Substitutions in a nanobody designed against a Tegunavirus DUF7320 domain-containing protein

The starting design was a 115-residue nanobody (VHH) directed at a DUF7320 domain-containing protein from Tegunavirus, possibly represented here by a single domain. All structures and all changes in binding came from computation, and none was checked by experiment.

Target sequence: MITNKTFTEAEFESKVKEFAQEFVNRLTPENPGVQASLIKQGPNTMVLITRLANGTSETCIFTLAPDGLVETIMEY

Starting nanobody: QVQLQESGGGLVQAGGSLRLSCAASGSISSLYLLTWYRQAPGKQREWVATMIPRGRTFYASSVEGRFTLSRDNAKNTVYLQMNSLKPEDTAVYYCNLYAQFEDYWGQGTQVTVSS

The predicted pose of the binder on its target:
Amino acid sequence: MITNKTFTEAEFESKVKEFAQEFVNRLTPENPGVQASLIKQGPNTMVLITRLANGTSETCIFTLAPDGLVETIMEY
Amino acid sequence: QVQLQESGGGLVQAGGSLRLSCAASGSISSLYLLTWYRQAPGKQREWVATMIPRGRTFYASSVEGRFTLSRDNAKNTVYLQMNSLKPEDTAVYYCNLYAQFEDYWGQGTQVTVSS
């Protein structure tokens, strides 16, 4: 995913945290074992690891480009 | 920038089926959370189902086994197949898309299940 809007480094980190929280919030009422972990790999890269109640996980990599656009890559 | 259009609602007999569509306009092609909610008159809005990235789906216990989410990436559309409908499924159904760090809402589509 590439966003239509530009972000500063601080805005980027804040928005990725919000996305992680929304992921948990939408699922937790009936999926209480859902978790989200964020790992910062520098000022322009954040890794979101989501974990489901059955132990499976998914990885999303968020990258802030020099022009302020955000790219998202899903890993299996 | 993103607009959502729900469709496919209507009147159906108990035990019947309907397929709702949530079509997105605009350039969304990657990470998103798509959620169906429903609201019956006089009741609080109820979570129905969510599709997360890569298309994995989660359902409220009240609809699990009867409702199925699916996606047509070429059409930028998510479908809610509703089978074995019951009168208690009667509600306005709304799709919500959380994409590009923002929420987008459709206007809702009415589903009425008669006994």

Residues are numbered sequentially along each chain, without an antibody numbering scheme.

The nanobody lay across a helical stretch of the target and the neighboring strands. In CDR3, Phe101 sat among the target's Phe7, Lys15, Val16, Phe19, Phe62 and Val70, while Tyr98 rested against target Phe19, Glu22 and Arg26. That arginine formed a salt bridge with the nanobody's Asp103 and hydrogen bonds with its Thr35 and Asn96. Leu31 and Leu33 of CDR1 covered hydrophobic surface around target Phe19. CDR2 stretched from target Phe23 and Leu27 to Glu58 and Met74, and framework residues Trp47 and Ser61 met target Glu30.

The first mutant combined F58E, Y98R and F101I, and its computed binding went down. No reliable pose emerged. Nanobody Phe58 had lain against target Leu27 and Leu52, a greasy surface for a carboxylate, and the new Arg98 would have brought positive charge near target Arg26. Either could have hurt, as could the loss of the Phe101 ring.

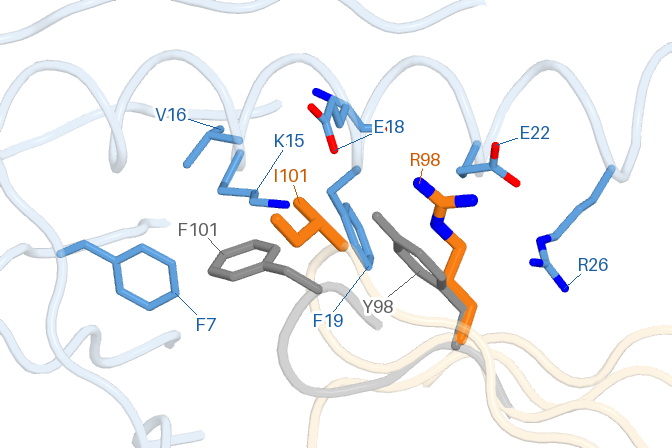
F101I and Y98R laid onto the earlier pose near target Phe7, Phe19, Glu22 and Arg26, with old side chains gray, new ones orange and target residues blue. Throughout, dashed lines are the polar contacts of just the one model drawn; only those that persist from model to model count as bonds in the text.

F101Y with D103N was disfavored by the calculation. The complex could not be modelled with confidence. Tyrosine would have added a hydroxyl to the largely nonpolar pocket around nanobody Phe101, and asparagine removed the charge that had paired with target Arg26. Their effects could not be separated.

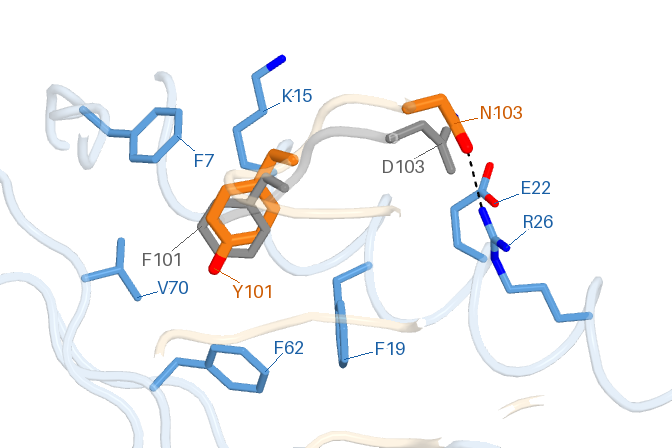
F101Y and D103N with target Phe7, Phe19, Arg26 and Phe62.

The pair S30T and Y98H was expected to reduce affinity. Its placement on the target was uncertain. Nanobody Ser30 had touched target Met1, and Tyr98 had spanned target Phe19, Glu22 and Arg26, a surface that the smaller, more polar histidine may have covered less well.

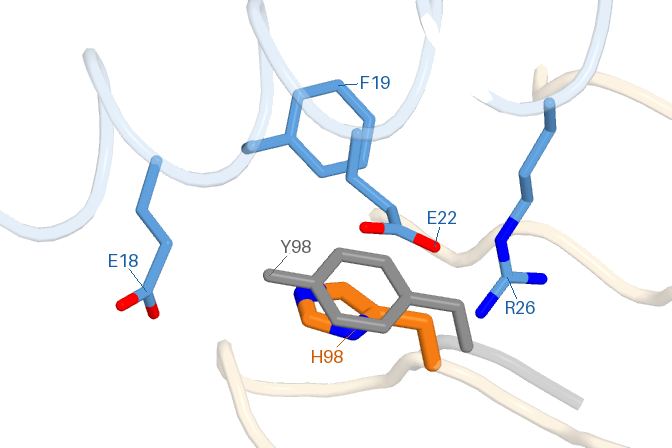
Y98H beside target Phe19, Glu22 and Arg26.

With I52W and N96Y, computed binding fell. Again there was no dependable pose. Nanobody Ile52 had rested on target Phe23, and Asn96 had hydrogen-bonded to target Arg26. Both replacements were much larger and may have crowded the target helix.

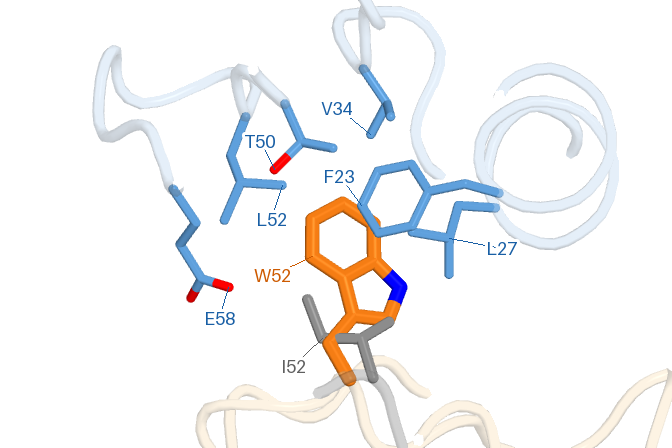
I52W laid onto the earlier pose, near target Phe23, Leu27 and Leu52.

The calculation disfavored the mutant carrying L31Y, F58Y and Y98F. The binding mode was unresolved. Nanobody Leu31 had fitted against target Phe19, Phe62 and Thr72, where tyrosine may have been too bulky, but the hydroxyl added at position 58 or removed at 98 could also have mattered.

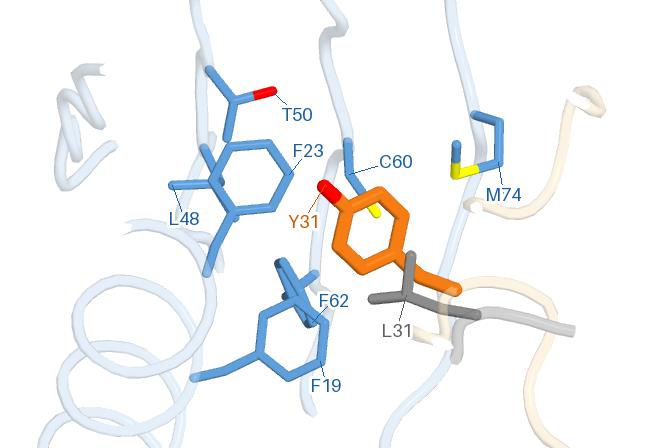
L31Y among target Phe19, Phe23, Phe62 and Met74.

Y59F and F101L together left computed binding essentially unchanged, and the starting design was retained. Nanobody position 59 only grazed target Glu30 with either ring. Leu101 occupied much the same pocket as phenylalanine, giving up target Thr3 and reaching target Phe12. The pocket apparently could accept a nonaromatic hydrophobic side chain.

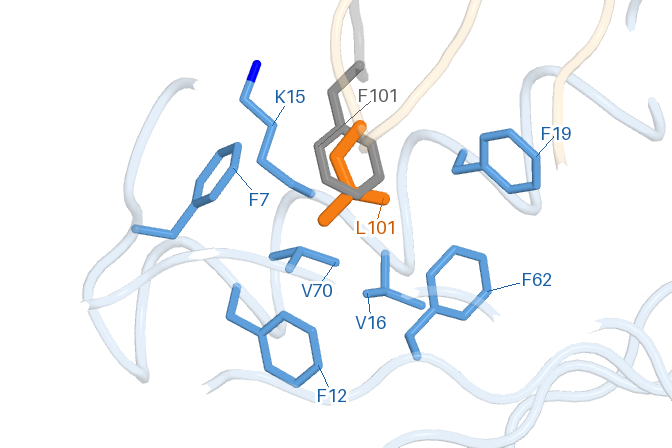
F101L with target Phe7, Phe12, Val16, Phe19 and Phe62.

The next mutant carried L31I, G55S and Y59N, and computed binding went up. Nanobody Ile31 kept target Phe19 and Phe62 and exchanged Thr72 for Phe23, Cys60 and Met74, a more hydrophobic set of neighbors. Nanobody Ser30 gained hydrogen bonds to target Thr72, although Leu33, Thr50 and Ile52 lost some packing against the target helix. Neither Ser55 nor Asn59 held a lasting contact with the target. A better CDR1 fit was plausible, but no substitution was isolated. This became the best design so far.

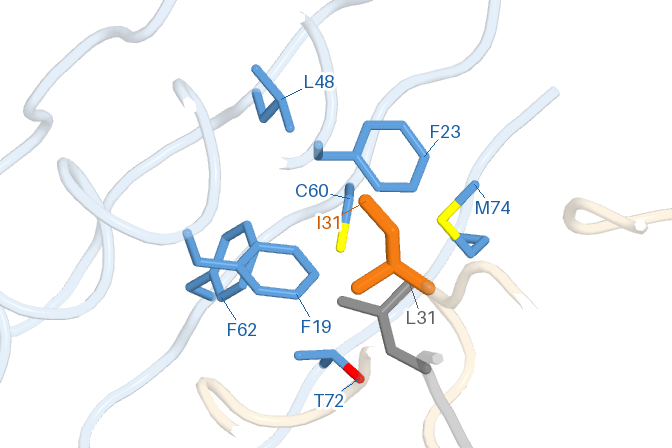
L31I with target Phe19, Phe23, Cys60, Phe62 and Met74.

On that background, L33F alone was expected to reduce affinity. Nanobody Leu33 had touched target Phe23, Arg26 and Leu27, and the ring traded Leu27 for Phe19. The nanobody moved, and its Ser30 lost the hydrogen bonds to target Thr72. In this setting, fitting the larger side chain seemed to cost more than it returned.

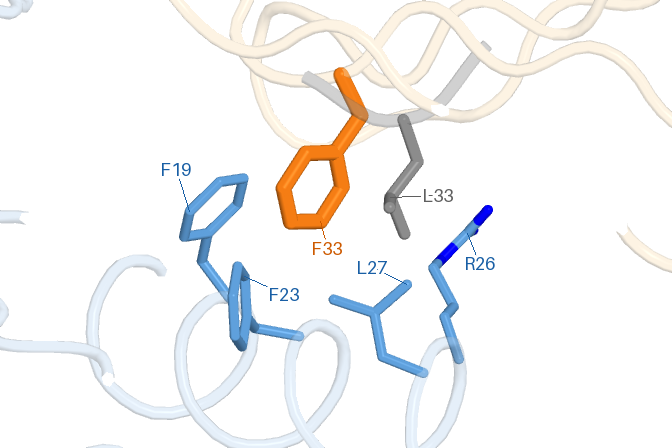
L33F beside target Phe19, Phe23, Arg26 and Leu27.

Y32E, R56D and D103L were jointly disfavored by the calculation. Nanobody Glu32 reached target Met1, but Asp56 replaced a hydrogen bond to target Thr56 with a negative charge close to target Glu58. Leu103 could not maintain the salt bridge to target Arg26. The nanobody also changed position and lost its Ser30 hydrogen bonds. Charge repulsion and the missing ion pair were both likely contributors.

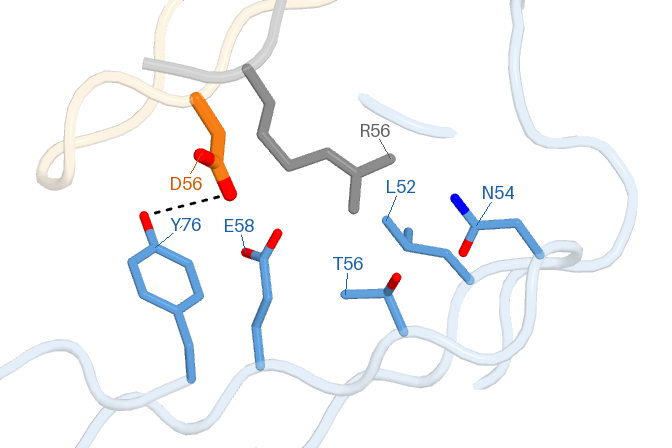
R56D near target Thr56, Glu58 and Tyr76.

The single substitution N59F raised computed binding and gave a new best design so far. Nanobody Phe59 merely brushed target Glu30, so direct contact explained little. However, the nanobody's Leu33, Thr50 and Ile52 regained target Phe19, Leu27 and Phe23, respectively, while Ser30 and Ile31 gave up some packing. An aromatic residue here may have supported CDR2 indirectly.

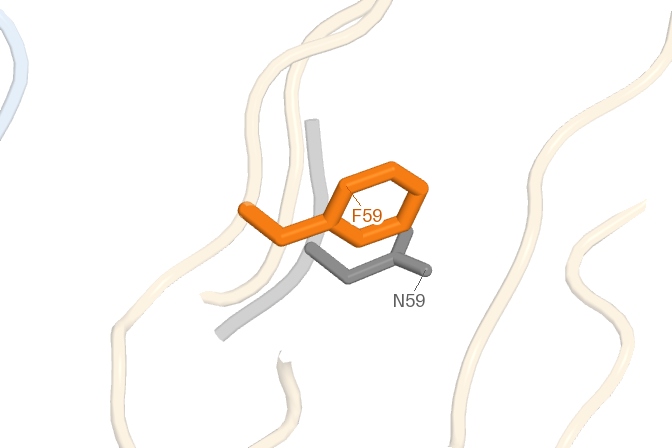
N59F, with no target residue near enough to be drawn.

The combination of L33F, F58Y and D103N was favored by the calculation and was carried forward. Nanobody Phe33 kept the leucine's contacts with target Phe19, Phe23 and Arg26 and added Glu22. Tyr58 stayed against target Leu27 and Leu52 while hydrogen-bonding to target Glu58, and Asn103 held target Arg26 by a hydrogen bond in place of the salt bridge. The nanobody settled differently: its Ser29 and Ser30 bonded to the backbone near the target's N-terminus, and its Ile31 left target Phe19 and Cys60. Each substitution had appeared in a disfavored mutant, L33F on its own, so the value of that ring evidently depended on the surrounding sequence.

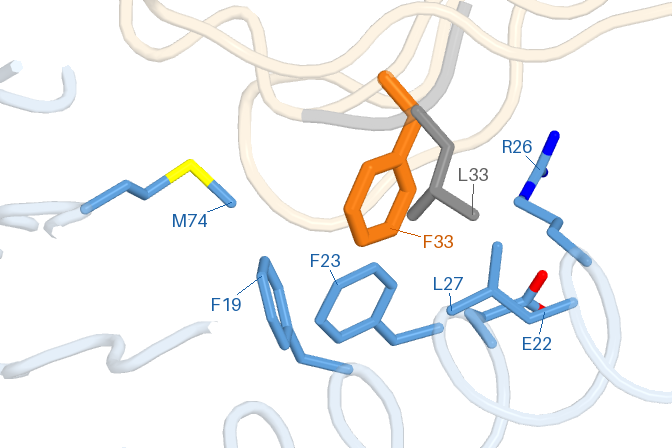
L33F with target Phe19, Glu22, Phe23 and Arg26.

With R54V, R56Y and F101Y, computed binding dropped sharply. No trustworthy complex was obtained. The mutant removed nanobody Arg54 from target Tyr76, eliminated the salt bridge between nanobody Arg56 and target Glu58, and again put a hydroxyl on the pocket-filling ring at 101. Any of these might have contributed.

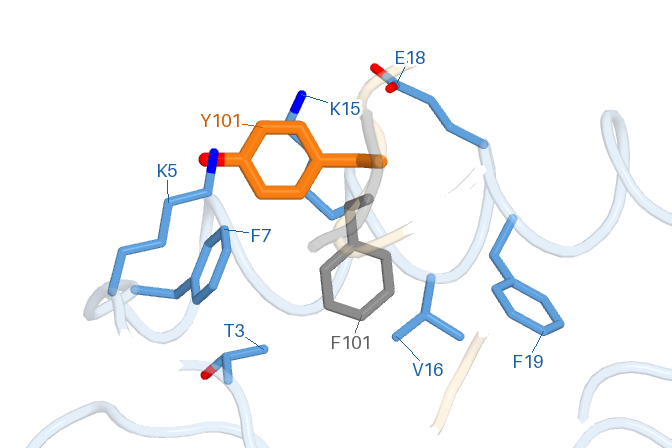
F101Y laid onto the earlier pose, near target Phe7, Lys15, Val16 and Phe19.

P53V by itself was expected to enhance affinity, and it joined the best design so far. Nanobody Pro53 had touched target Met1 and Met74 and made a backbone hydrogen bond to target Tyr76, whereas valine only skimmed Met74. The local contacts thus did not explain the gain. Elsewhere, nanobody Tyr32 reached target Met74 and Ser55 bonded to target Glu58, while Arg54 and Arg56 lost some packing. Removing proline's backbone constraint may have let the loop sit more comfortably.

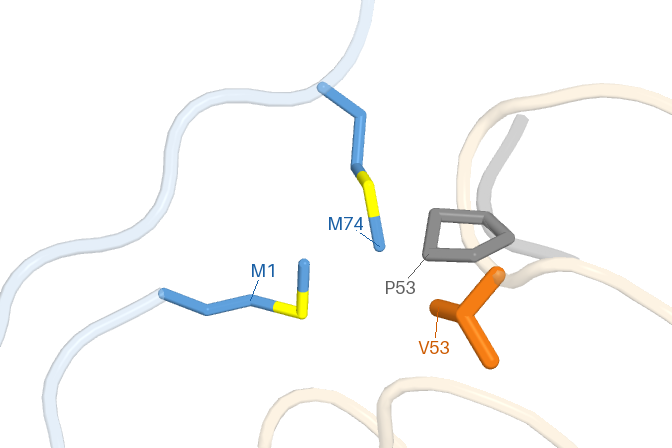
P53V beside target Met1 and Met74.

N103Y was strongly disfavored by the calculation. Nanobody Asn103 had hydrogen-bonded to both Glu22 and Arg26 of the target. Tyrosine bonded to and lay against Glu22 but lost Arg26. Since nothing else was substituted, this suggested that the position needed a compact polar group able to engage the arginine.

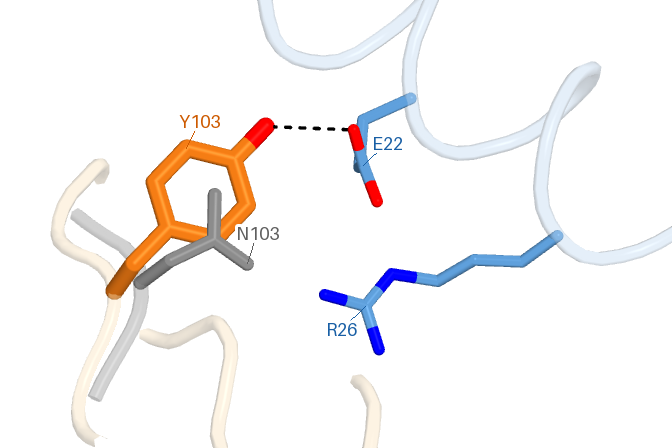
N103Y with target Glu22 and Arg26.

For S30N, I52L and F101I, computed binding went down steeply. Nanobody Asn30 made fuller contact with target Met1, Leu52 stayed on target Phe23, and Ile101 kept the pocket contacts apart from target Thr3. Nanobody Ser55 lost its bond to target Glu58, and other packing was both gained and lost. These modest differences did not account for so large a drop.

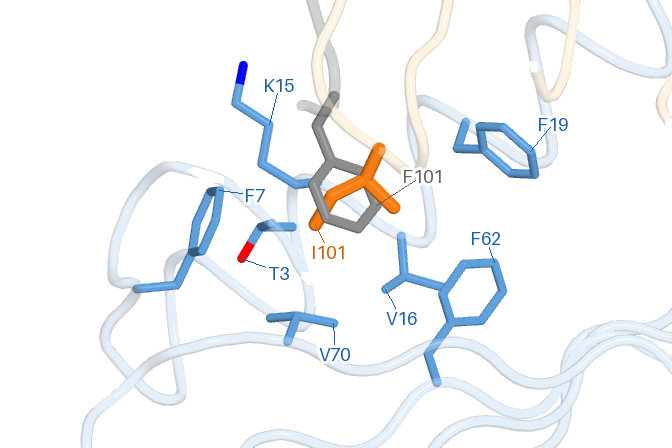
F101I among target Phe7, Val16, Phe19, Phe62 and Val70.

A mutant with Y32S, V53K and Y98D was expected to reduce affinity greatly. It could not be placed reliably. Nanobody Tyr32 had covered target Met1, Phe19, Thr72 and Met74, and Tyr98 had covered target Phe19 and Glu22. Losing both rings probably stripped away useful packing, while Asp98 risked repelling target Glu22 and Lys53 brought charge near target Met74.

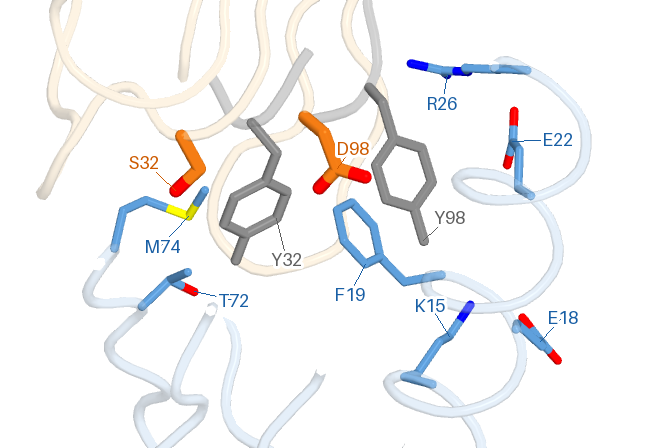
Y98D and Y32S with target Phe19, Glu22, Thr72 and Met74.

The calculation heavily disfavored I52L, R56N and N96Q together. Nanobody Leu52 still met target Phe23, and Gln96 still bonded to target Arg26. Asn56, however, offered only a hydrogen bond to target Glu58, where arginine had formed a salt bridge and also engaged target Thr56 and the Ser57 backbone. Nanobody Tyr32 and Ser55 lost contacts too. The missing arginine was a plausible cause, though I52L had now appeared in two strongly disfavored mutants.

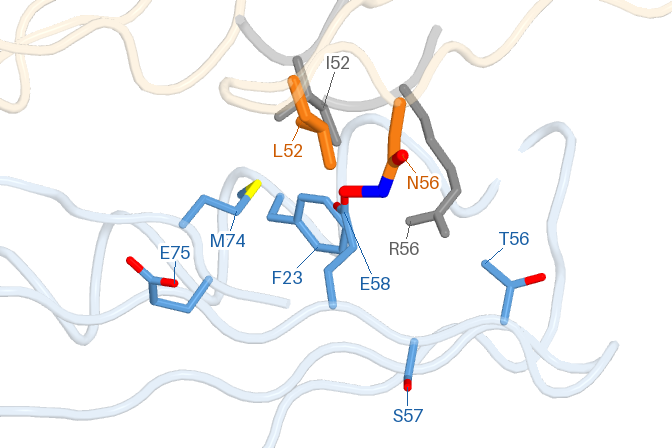
R56N and I52L near target Phe23, Thr56, Ser57 and Glu58.

F59Y with E102D increased computed binding, and both were kept. Nanobody Glu102 had hardly reached target Lys5, whereas the shorter aspartate formed a salt bridge with it. Nanobody Gln100 added a backbone hydrogen bond to the same lysine, and Val53 met target Met1. The restored Tyr59 only grazed target Glu30, making the new ion pair the more evident explanation, although it was not tested alone.

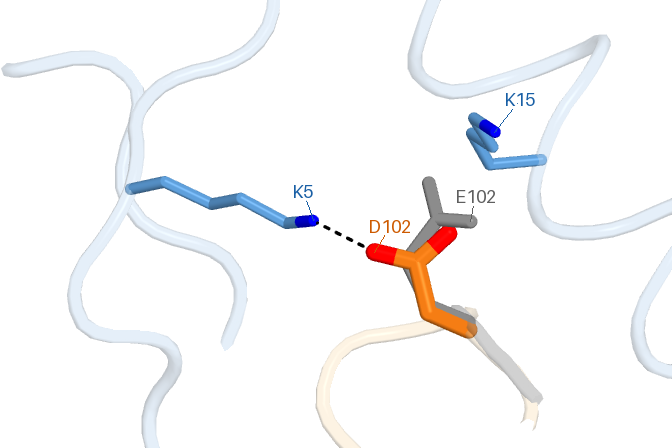
E102D with target Lys5 and Lys15.

This mutant was the best design overall, with a confidently modelled interface and predicted binding far better than at the start. It carried L31I, L33F, P53V, G55S, F58Y, E102D and D103N, with position 59 back at tyrosine.

Final nanobody: QVQLQESGGGLVQAGGSLRLSCAASGSISSIYFLTWYRQAPGKQREWVATMIVRSRTYYASSVEGRFTLSRDNAKNTVYLQMNSLKPEDTAVYYCNLYAQFDNYWGQGTQVTVSS

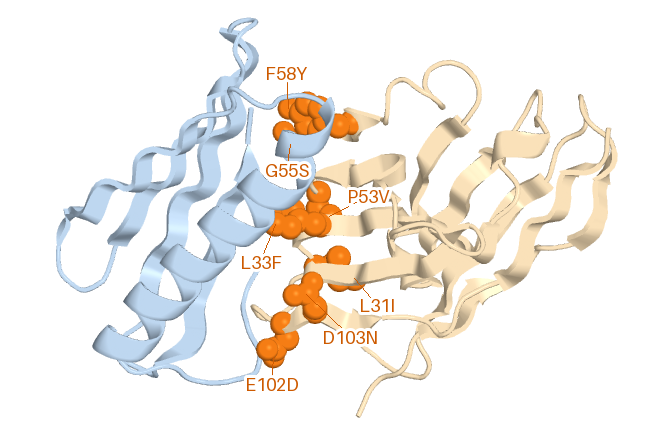
The final complex, with the target pale blue, the nanobody pale orange and side chains that differ from the start as orange spheres.

Taken together, the predictions favored a nanobody that covered the target's hydrophobic surface and paired with the charges around it. The pocket lined by target Phe7, Val16, Phe19, Phe62 and Val70 suited phenylalanine at nanobody position 101, with leucine apparently tolerated. Nanobody Tyr32, Phe33 and Tyr98 covered target Phe19 and its surroundings, though Phe33 was favored only in combination. Nanobody Ile52 met target Phe23, and Tyr58 suited the boundary between target Leu27, Leu52 and Glu58. Away from direct packing, the calculation preferred valine to proline at nanobody position 53 and an aromatic ring to asparagine at 59.

Among the target's charges, Arg26 was best served by compact polar partners at nanobody positions 35, 96 and 103, Glu58 by nanobody Arg56 with help from Ser55 and Tyr58, and Lys5 by nanobody Asp102. The clearest thing to avoid in the predictions was a bulky residue at nanobody position 103. Replacing Ile52, Arg56 or Tyr98, or putting tyrosine or isoleucine at 101, was also consistently disfavored, but always alongside other substitutions, so those cautions were less certain.